Antibody Fv variants against the Pseudomonas TrfB repressor protein

The starting design is an antibody Fv, with heavy (HC) and light (LC) variable domains, that cannot be placed reliably on its target, a TrfB transcriptional repressor domain-containing protein from Pseudomonas. All structures and binding effects described here are computed and would need confirming by experiment.

Target sequence: MTTLQIMSALEFDEQKHKLRTLSAQTNQLARLVLVDGLNNTKAAEIVGMSRQNVNGAMNRVKALLADMPADYVYVKEWMPAKMATEVRAKLKAQKVKNVSGENKSNICK

Starting design: VH: EVTLKESGPALVKPTQTLTLTCTFSGFSMSGRGIRAGWIRQPPGKALEWLANIYSTDVKTYNPSLKNRLTISKDTSKNQVVLTMTNMDPVDTATYYCARIYRGVFDVWGQGTMVTVSS VL: DIQMTQSPSSLSASVGDRVTITCLASEDIDNYLAWYQQKPGKAPKLLIYAADNLQSGVPSRFSGSGSGTDYTLTISSLQPEDFATYYCQQSISSTNTFGGGTKVEIK

Folding the sequences together gives this model.
Amino acid sequence: MTTLQIMSALEFDEQKHKLRTLSAQTNQLARLVLVDGLNNTKAAEIVGMSRQNVNGAMNRVKALLADMPADYVYVKEWMPAKMATEVRAKLKAQKVKNVSGENKSNICK
Amino acid sequence: EVTLKESGPALVKPTQTLTLTCTFSGFSMSGRGIRAGWIRQPPGKALEWLANIYSTDVKTYNPSLKNRLTISKDTSKNQVVLTMTNMDPVDTATYYCARIYRGVFDVWGQGTMVTVSS
Amino acid sequence: DIQMTQSPSSLSASVGDRVTITCLASEDIDNYLAWYQQKPGKAPKLLIYAADNLQSGVPSRFSGSGSGTDYTLTISSLQPEDFATYYCQQSISSTNTFGGGTKVEIK
């Protein structure tokens, strides 16, 4: 679990290289939420981002700060037990692929 | 512990430009992490928000005063500066700076009274 | 712009009384509401943020409640030092708005 929490400006600056693939707008949004502590609605208004897009943008930021690919999301939901078993099996299979080197572990080292 | 102090002229003539400075003191990362707002209060009246500046140097302004206001910061001096053009007697007020935390104002300066008259 | 209407504009109460102050927003502000206390001649002081979170160092007799457009500040047992004017402020939008204030006088 990645608990996204308010951080100092220095802590953010030390990690902003993880957000280098995101637009300038999304980087500014991330700083307003994570350093300035603004809610998603206010931060979206400030940077000129739609309310429909802000949650997705912050999910991408959270994934990258947790050292996950930008298209990963954290999910915590109730579901039928059979579905949970299937999801866990798929996740385990994905982790095996990542360990075996199919993960692009670093193009820009 | 962070403290804020406003400075600037106590008396301004109509049409002149007011420049107010807010100085942050404390052990925070104030130079790079400064986020502050300005709020004014005419004598006996309610608080009125003027402008905010955030850690990314993003600025927001009260829409009714936007054409008269400029907010900036000088990170080397731990200062936030407000400039308000074309002052009028109705702008007579106590001017406060305040630190922004979670979109609200958690630490305030003592305020500085600005009187606009001939 | 979001208008904030406070009521009452003033009140008198005795030490020990339960005091409530209301703040009505012109639209849903999703609990992004702050309360400030201002004593005569002093700067405002943050009491409550996000509708019901007590700021550090604020006495527990202060509490906030409400949702949507309707918010309340409650002082459970009024003390002599609570003589002040109280302001609400919406913190949901980029254009901050304060209420008109409620003056509390100790009788």

Numbering is sequential along each chain. Each trial mutates the best design so far, called the parent, and is compared with it.

Trial 1. LC S93R puts a long cationic side chain on CDR-L3, where the serine has no assignable partner. Predicted association with the target deteriorates. The binder's placement remains uncertain, so no contact explains the loss.

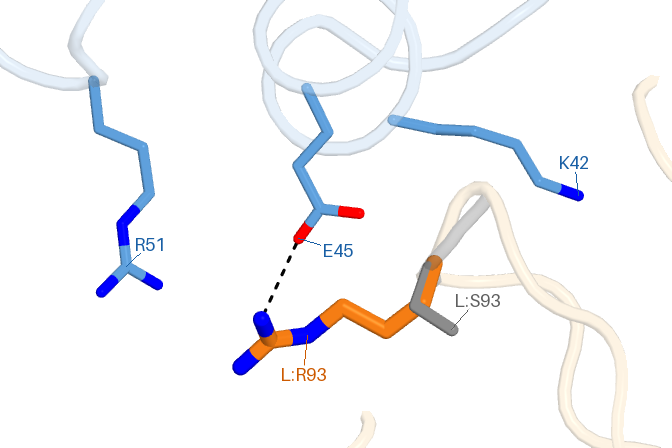
LC S93R with target K42, E45 and R51; close-ups show the old side chain in gray, the new one in orange and target residues in blue. In every panel, a dashed line is a polar contact in that particular model; the text counts only contacts that most of the models share.

Trial 2. HC G33F replaces a flexible CDR-H1 glycine, whose contacts are unknown, with a bulky aromatic residue. The variant is expected to associate less readily than the parent. No dependable pose emerges, though the loop may need glycine's conformational freedom.

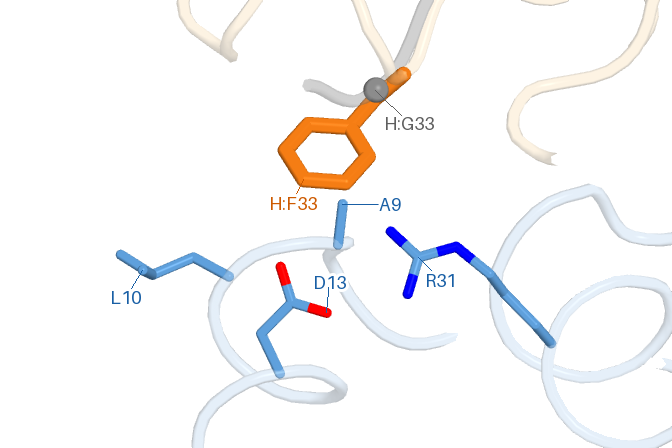
HC G33F with target A9, L10, D13 and R31.

Trial 3. HC R32Y and HC Y54R exchange a charge and a ring between CDR-H1 and CDR-H2, at positions without established contacts. Computed binding is impaired. The complex is still poorly defined, and the effects of the two mutations cannot be separated.

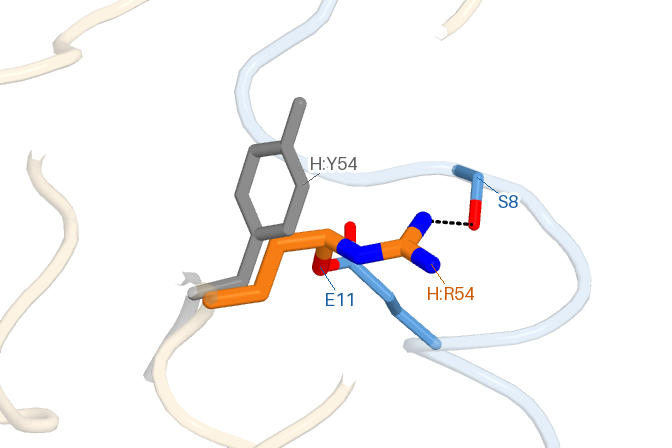
HC Y54R with target S8 and E11, the old binder superimposed on the new pose.

Trial 4. LC I92A trims a branched CDR-L3 side chain, with no known partner, to a methyl group. Modelled association weakens. Lost hydrophobic surface is a possible cause, but there is no reliable geometry to confirm it.

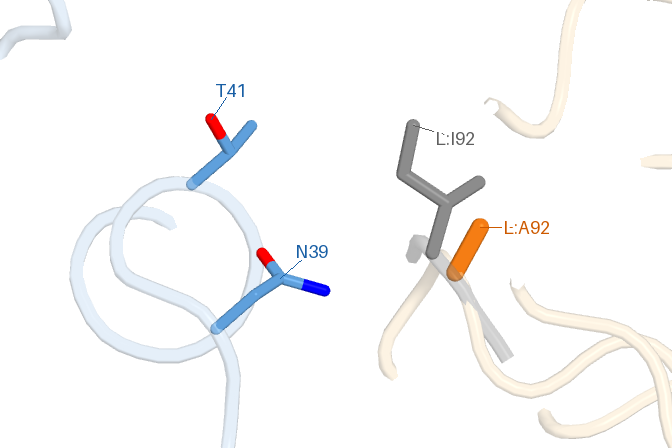
LC I92A with target N39 and T41.

Trial 5. HC G33F is paired with HC Y54H, which places a smaller, more polar ring in CDR-H2; neither original residue has defined contacts. The variant is predicted to bind less readily than the parent. Its orientation is unresolved, and the histidine's own effect is unknown.

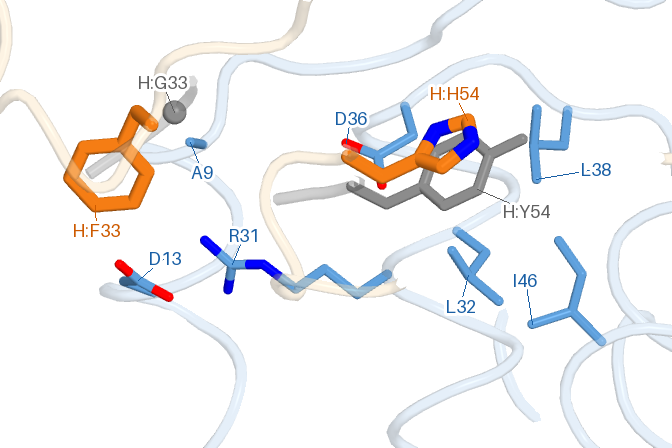
HC Y54H and HC G33F with target residues including D13, R31, D36 and L38.

Trial 6. HC R102V exchanges a CDR-H3 arginine, its partners undetermined, for a short hydrophobic residue. Predicted binding suffers. Either reach or charge could matter, but the pose is too uncertain to tell.

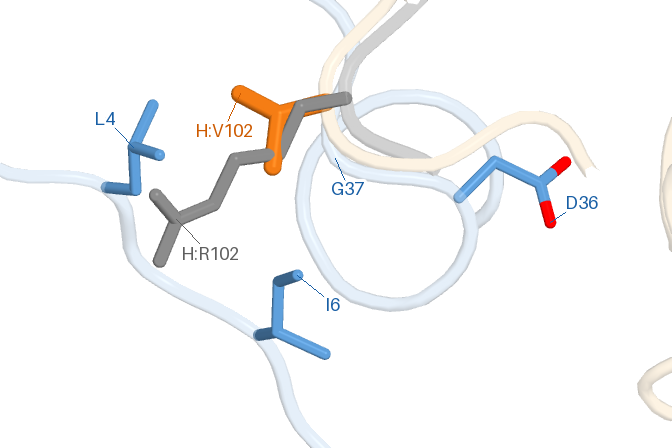
HC R102V with target L4, I6, D36 and G37.

Trial 7. LC Y32S removes a CDR-L1 aromatic ring that has no settled position against the target. Computed association declines, and the starting design remains the parent. The variant also lacks a clear pose, so lost ring packing is only a conjecture.

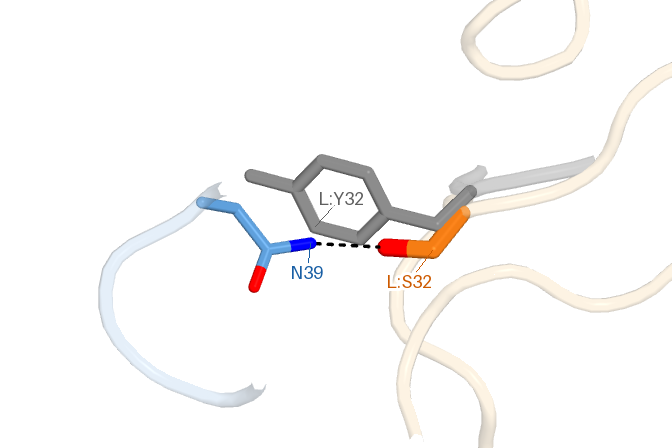
LC Y32S with target N39.

Trial 8. LC S91D introduces a carboxylate into CDR-L3, replacing a serine with no assignable contacts. The variant is expected to associate more readily and becomes the parent. A defined pose appears, in which LC D91 forms backbone hydrogen bonds with target N39 and K42. A negative charge near that lysine plausibly helps to seat the loop.

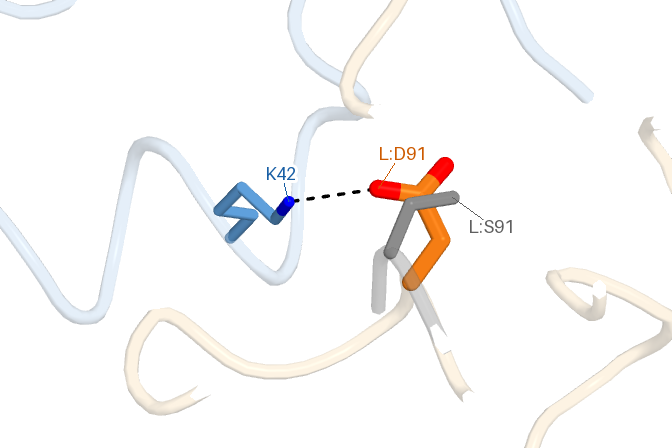
LC S91D with target K42.

Trial 9. LC D91Y substitutes a neutral aromatic residue for the aspartate that bonds with target N39 and K42. Modelled binding is impaired, and the aspartate stays. The pose becomes uncertain again, suggesting that the interface depends on an acidic group near target K42.

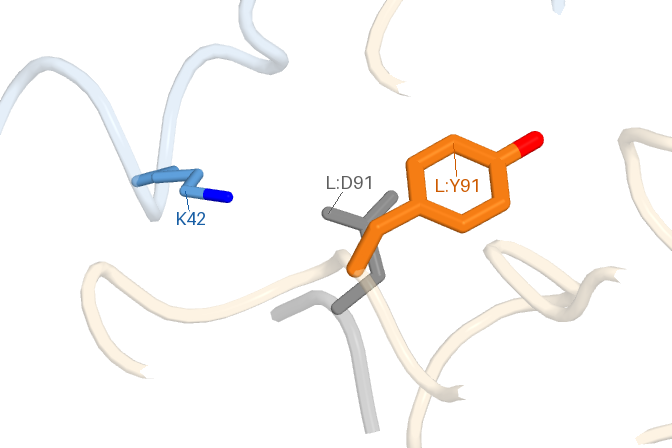
LC D91Y with target K42.

Trial 10. LC S94R replaces a CDR-L3 serine that makes side-chain and backbone hydrogen bonds with target E45. Predicted association holds, and the parent is unchanged. The arginine keeps the backbone bond, lies against E45 and forms a salt bridge with it. Elsewhere, HC Y54 meets target I46, HC R102 meets target L4, and LC N96 hydrogen-bonds to target K42. The cost of ordering and desolvating an arginine may offset these additions.

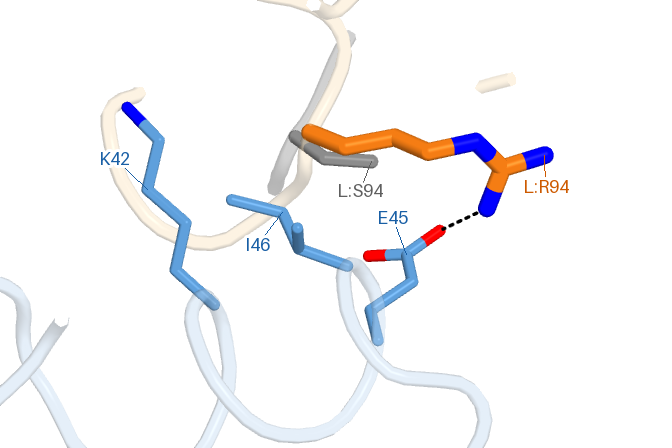
LC S94R with target K42, E45 and I46.

Trial 11. HC T56Q lengthens a CDR-H2 residue that rests against target R31 and D36 and hydrogen-bonds to D36. The variant is computed to associate about as readily as the parent and is not adopted. Glutamine retains only the contact with target R31, while LC S94 gains packing against target I46. The threonine's bond therefore appears dispensable.

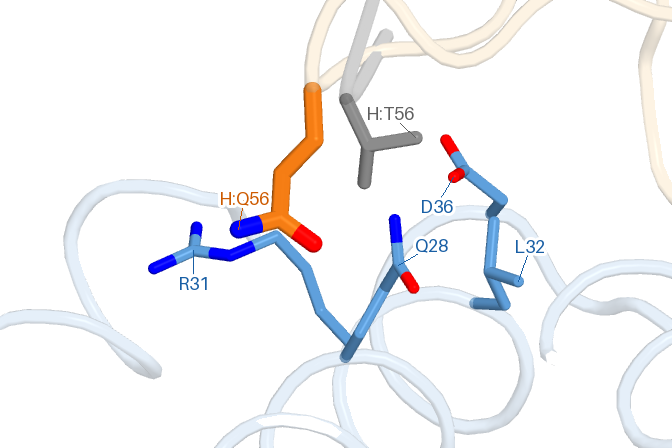
HC T56Q with target Q28, R31, L32 and D36.

Trial 12. LC A50K adds a positive charge to CDR-L2, where alanine makes no persistent contact with the target. Predicted binding is preserved, and the parent is retained. LC S94 again picks up target I46, but the lysine finds no lasting partner, probably because it lies outside the interface.

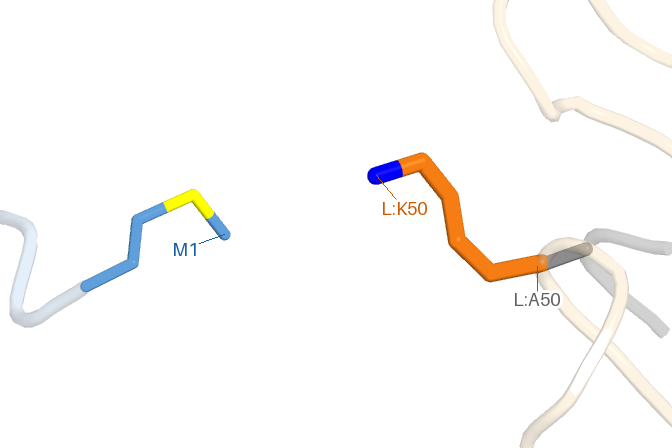
LC A50K with target M1.

Trial 13. HC T56M puts a flexible, nonpolar side chain in place of the threonine that touches target R31 and D36. Modelled association stays about level, so threonine is kept. Like glutamine, methionine contacts R31 and gives up D36, which suggests that this position tolerates varied chemistry.

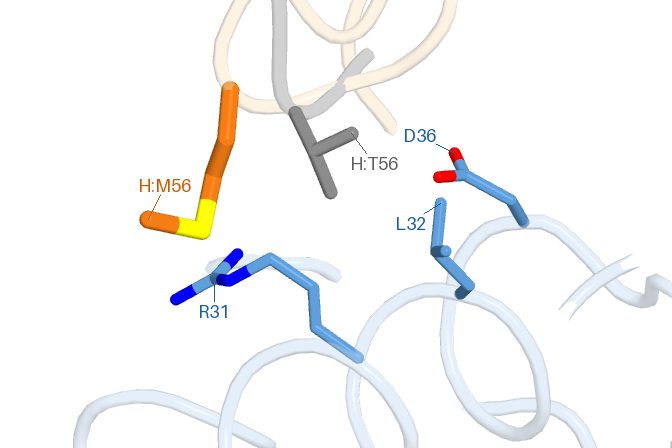
HC T56M with target R31, L32 and D36.

Trial 14. LC I92L shifts the branch point of a CDR-L3 side chain that lies against target T41. The variant is predicted to associate more readily than the parent and is carried forward. Leucine keeps that packing and adds a backbone hydrogen bond with target N39. Moving the branch away from the main chain may let the loop settle closer, while retaining the bulk that alanine lacks.

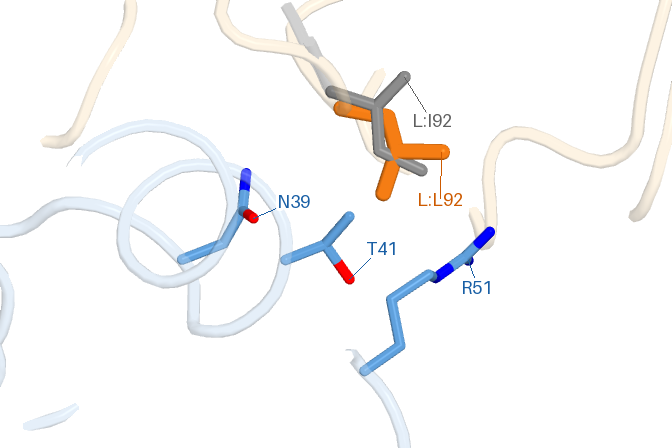
LC I92L with target N39, T41 and R51.

Trial 15. HC R35G removes a CDR-H1 side chain that presses against target D36. Computed binding improves, and the mutation is kept. Glycine has no stable contact of its own, but HC R32 now lies along target M7 and S8 and forms a salt bridge with target E11. The bulky HC R35 may have been holding the loop out of this arrangement.

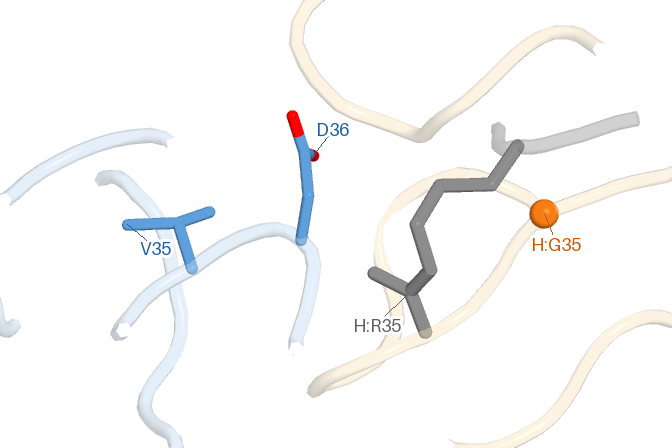
HC R35G with target V35 and D36.

Trial 16. LC D91Y and LC N96D together relocate the negative charge within CDR-L3. In the current parent, LC D91 has a backbone hydrogen bond with target N39 and a salt bridge with target K42, which LC N96 only grazes. Predicted association improves, and both mutations are adopted. LC D96 takes over the salt bridge, LC Y91 keeps the bond with target N39, and LC L92 and S93 gain backbone hydrogen bonds with target K42. Comparison with trial 9 suggests that tyrosine is acceptable once another acid serves the lysine, although the parents differ and LC N96D is not tested alone.

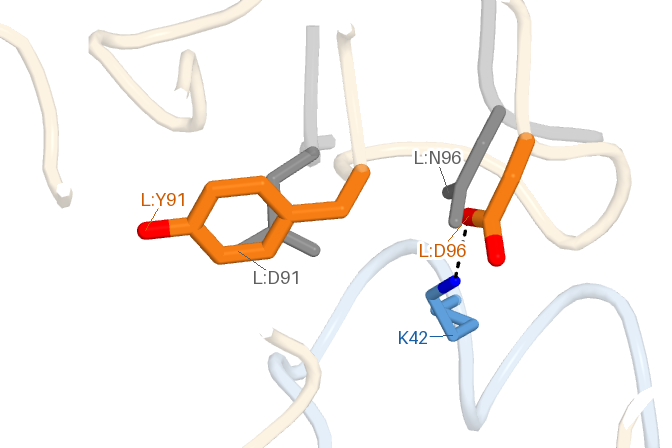
LC D91Y and LC N96D with target K42.

The best design is the trial 16 variant, which differs from the start by HC R35G and LC S91Y, I92L and N96D. It is predicted to bind far better than the starting design, and its modelled interface is well defined.

Final design: VH: EVTLKESGPALVKPTQTLTLTCTFSGFSMSGRGIGAGWIRQPPGKALEWLANIYSTDVKTYNPSLKNRLTISKDTSKNQVVLTMTNMDPVDTATYYCARIYRGVFDVWGQGTMVTVSS VL: DIQMTQSPSSLSASVGDRVTITCLASEDIDNYLAWYQQKPGKAPKLLIYAADNLQSGVPSRFSGSGSGTDYTLTISSLQPEDFATYYCQQYLSSTDTFGGGTKVEIK

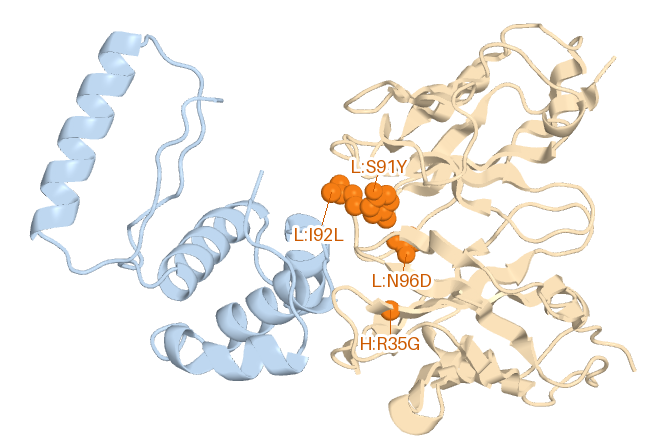
The whole final complex, with the target pale blue, the binder pale orange and side chains that differ from the start as orange spheres.

Against this target, the predictions favor a CDR-L3 that hydrogen-bonds to target loop residue N39 and helical residues K42 and E45. The loop fares best with an acid facing target K42, preferably LC D96 combined with LC Y91, and with leucine at LC 92 against target T41. Serine suffices at LC 94 for target E45. Nearby, the LC Y32 ring rests on target N39, and LC E27 pairs with target R51.

On the heavy chain, the predictions favor glycine over arginine at HC 35, with HC R32 reaching target E11 and the HC G33 backbone bonding to that of target V35. HC Y54, S55 and T56 gather around target D36, though HC 56 also accepts glutamine or methionine. HC V58 covers target L32 and I46, and HC R102 lies against target I6.

The main change to avoid is leaving target K42 without an acidic partner. With less structural support, the predictions also disfavor phenylalanine at HC 33, arginine at LC 93, and smaller side chains at LC 32, LC 92 and HC 102.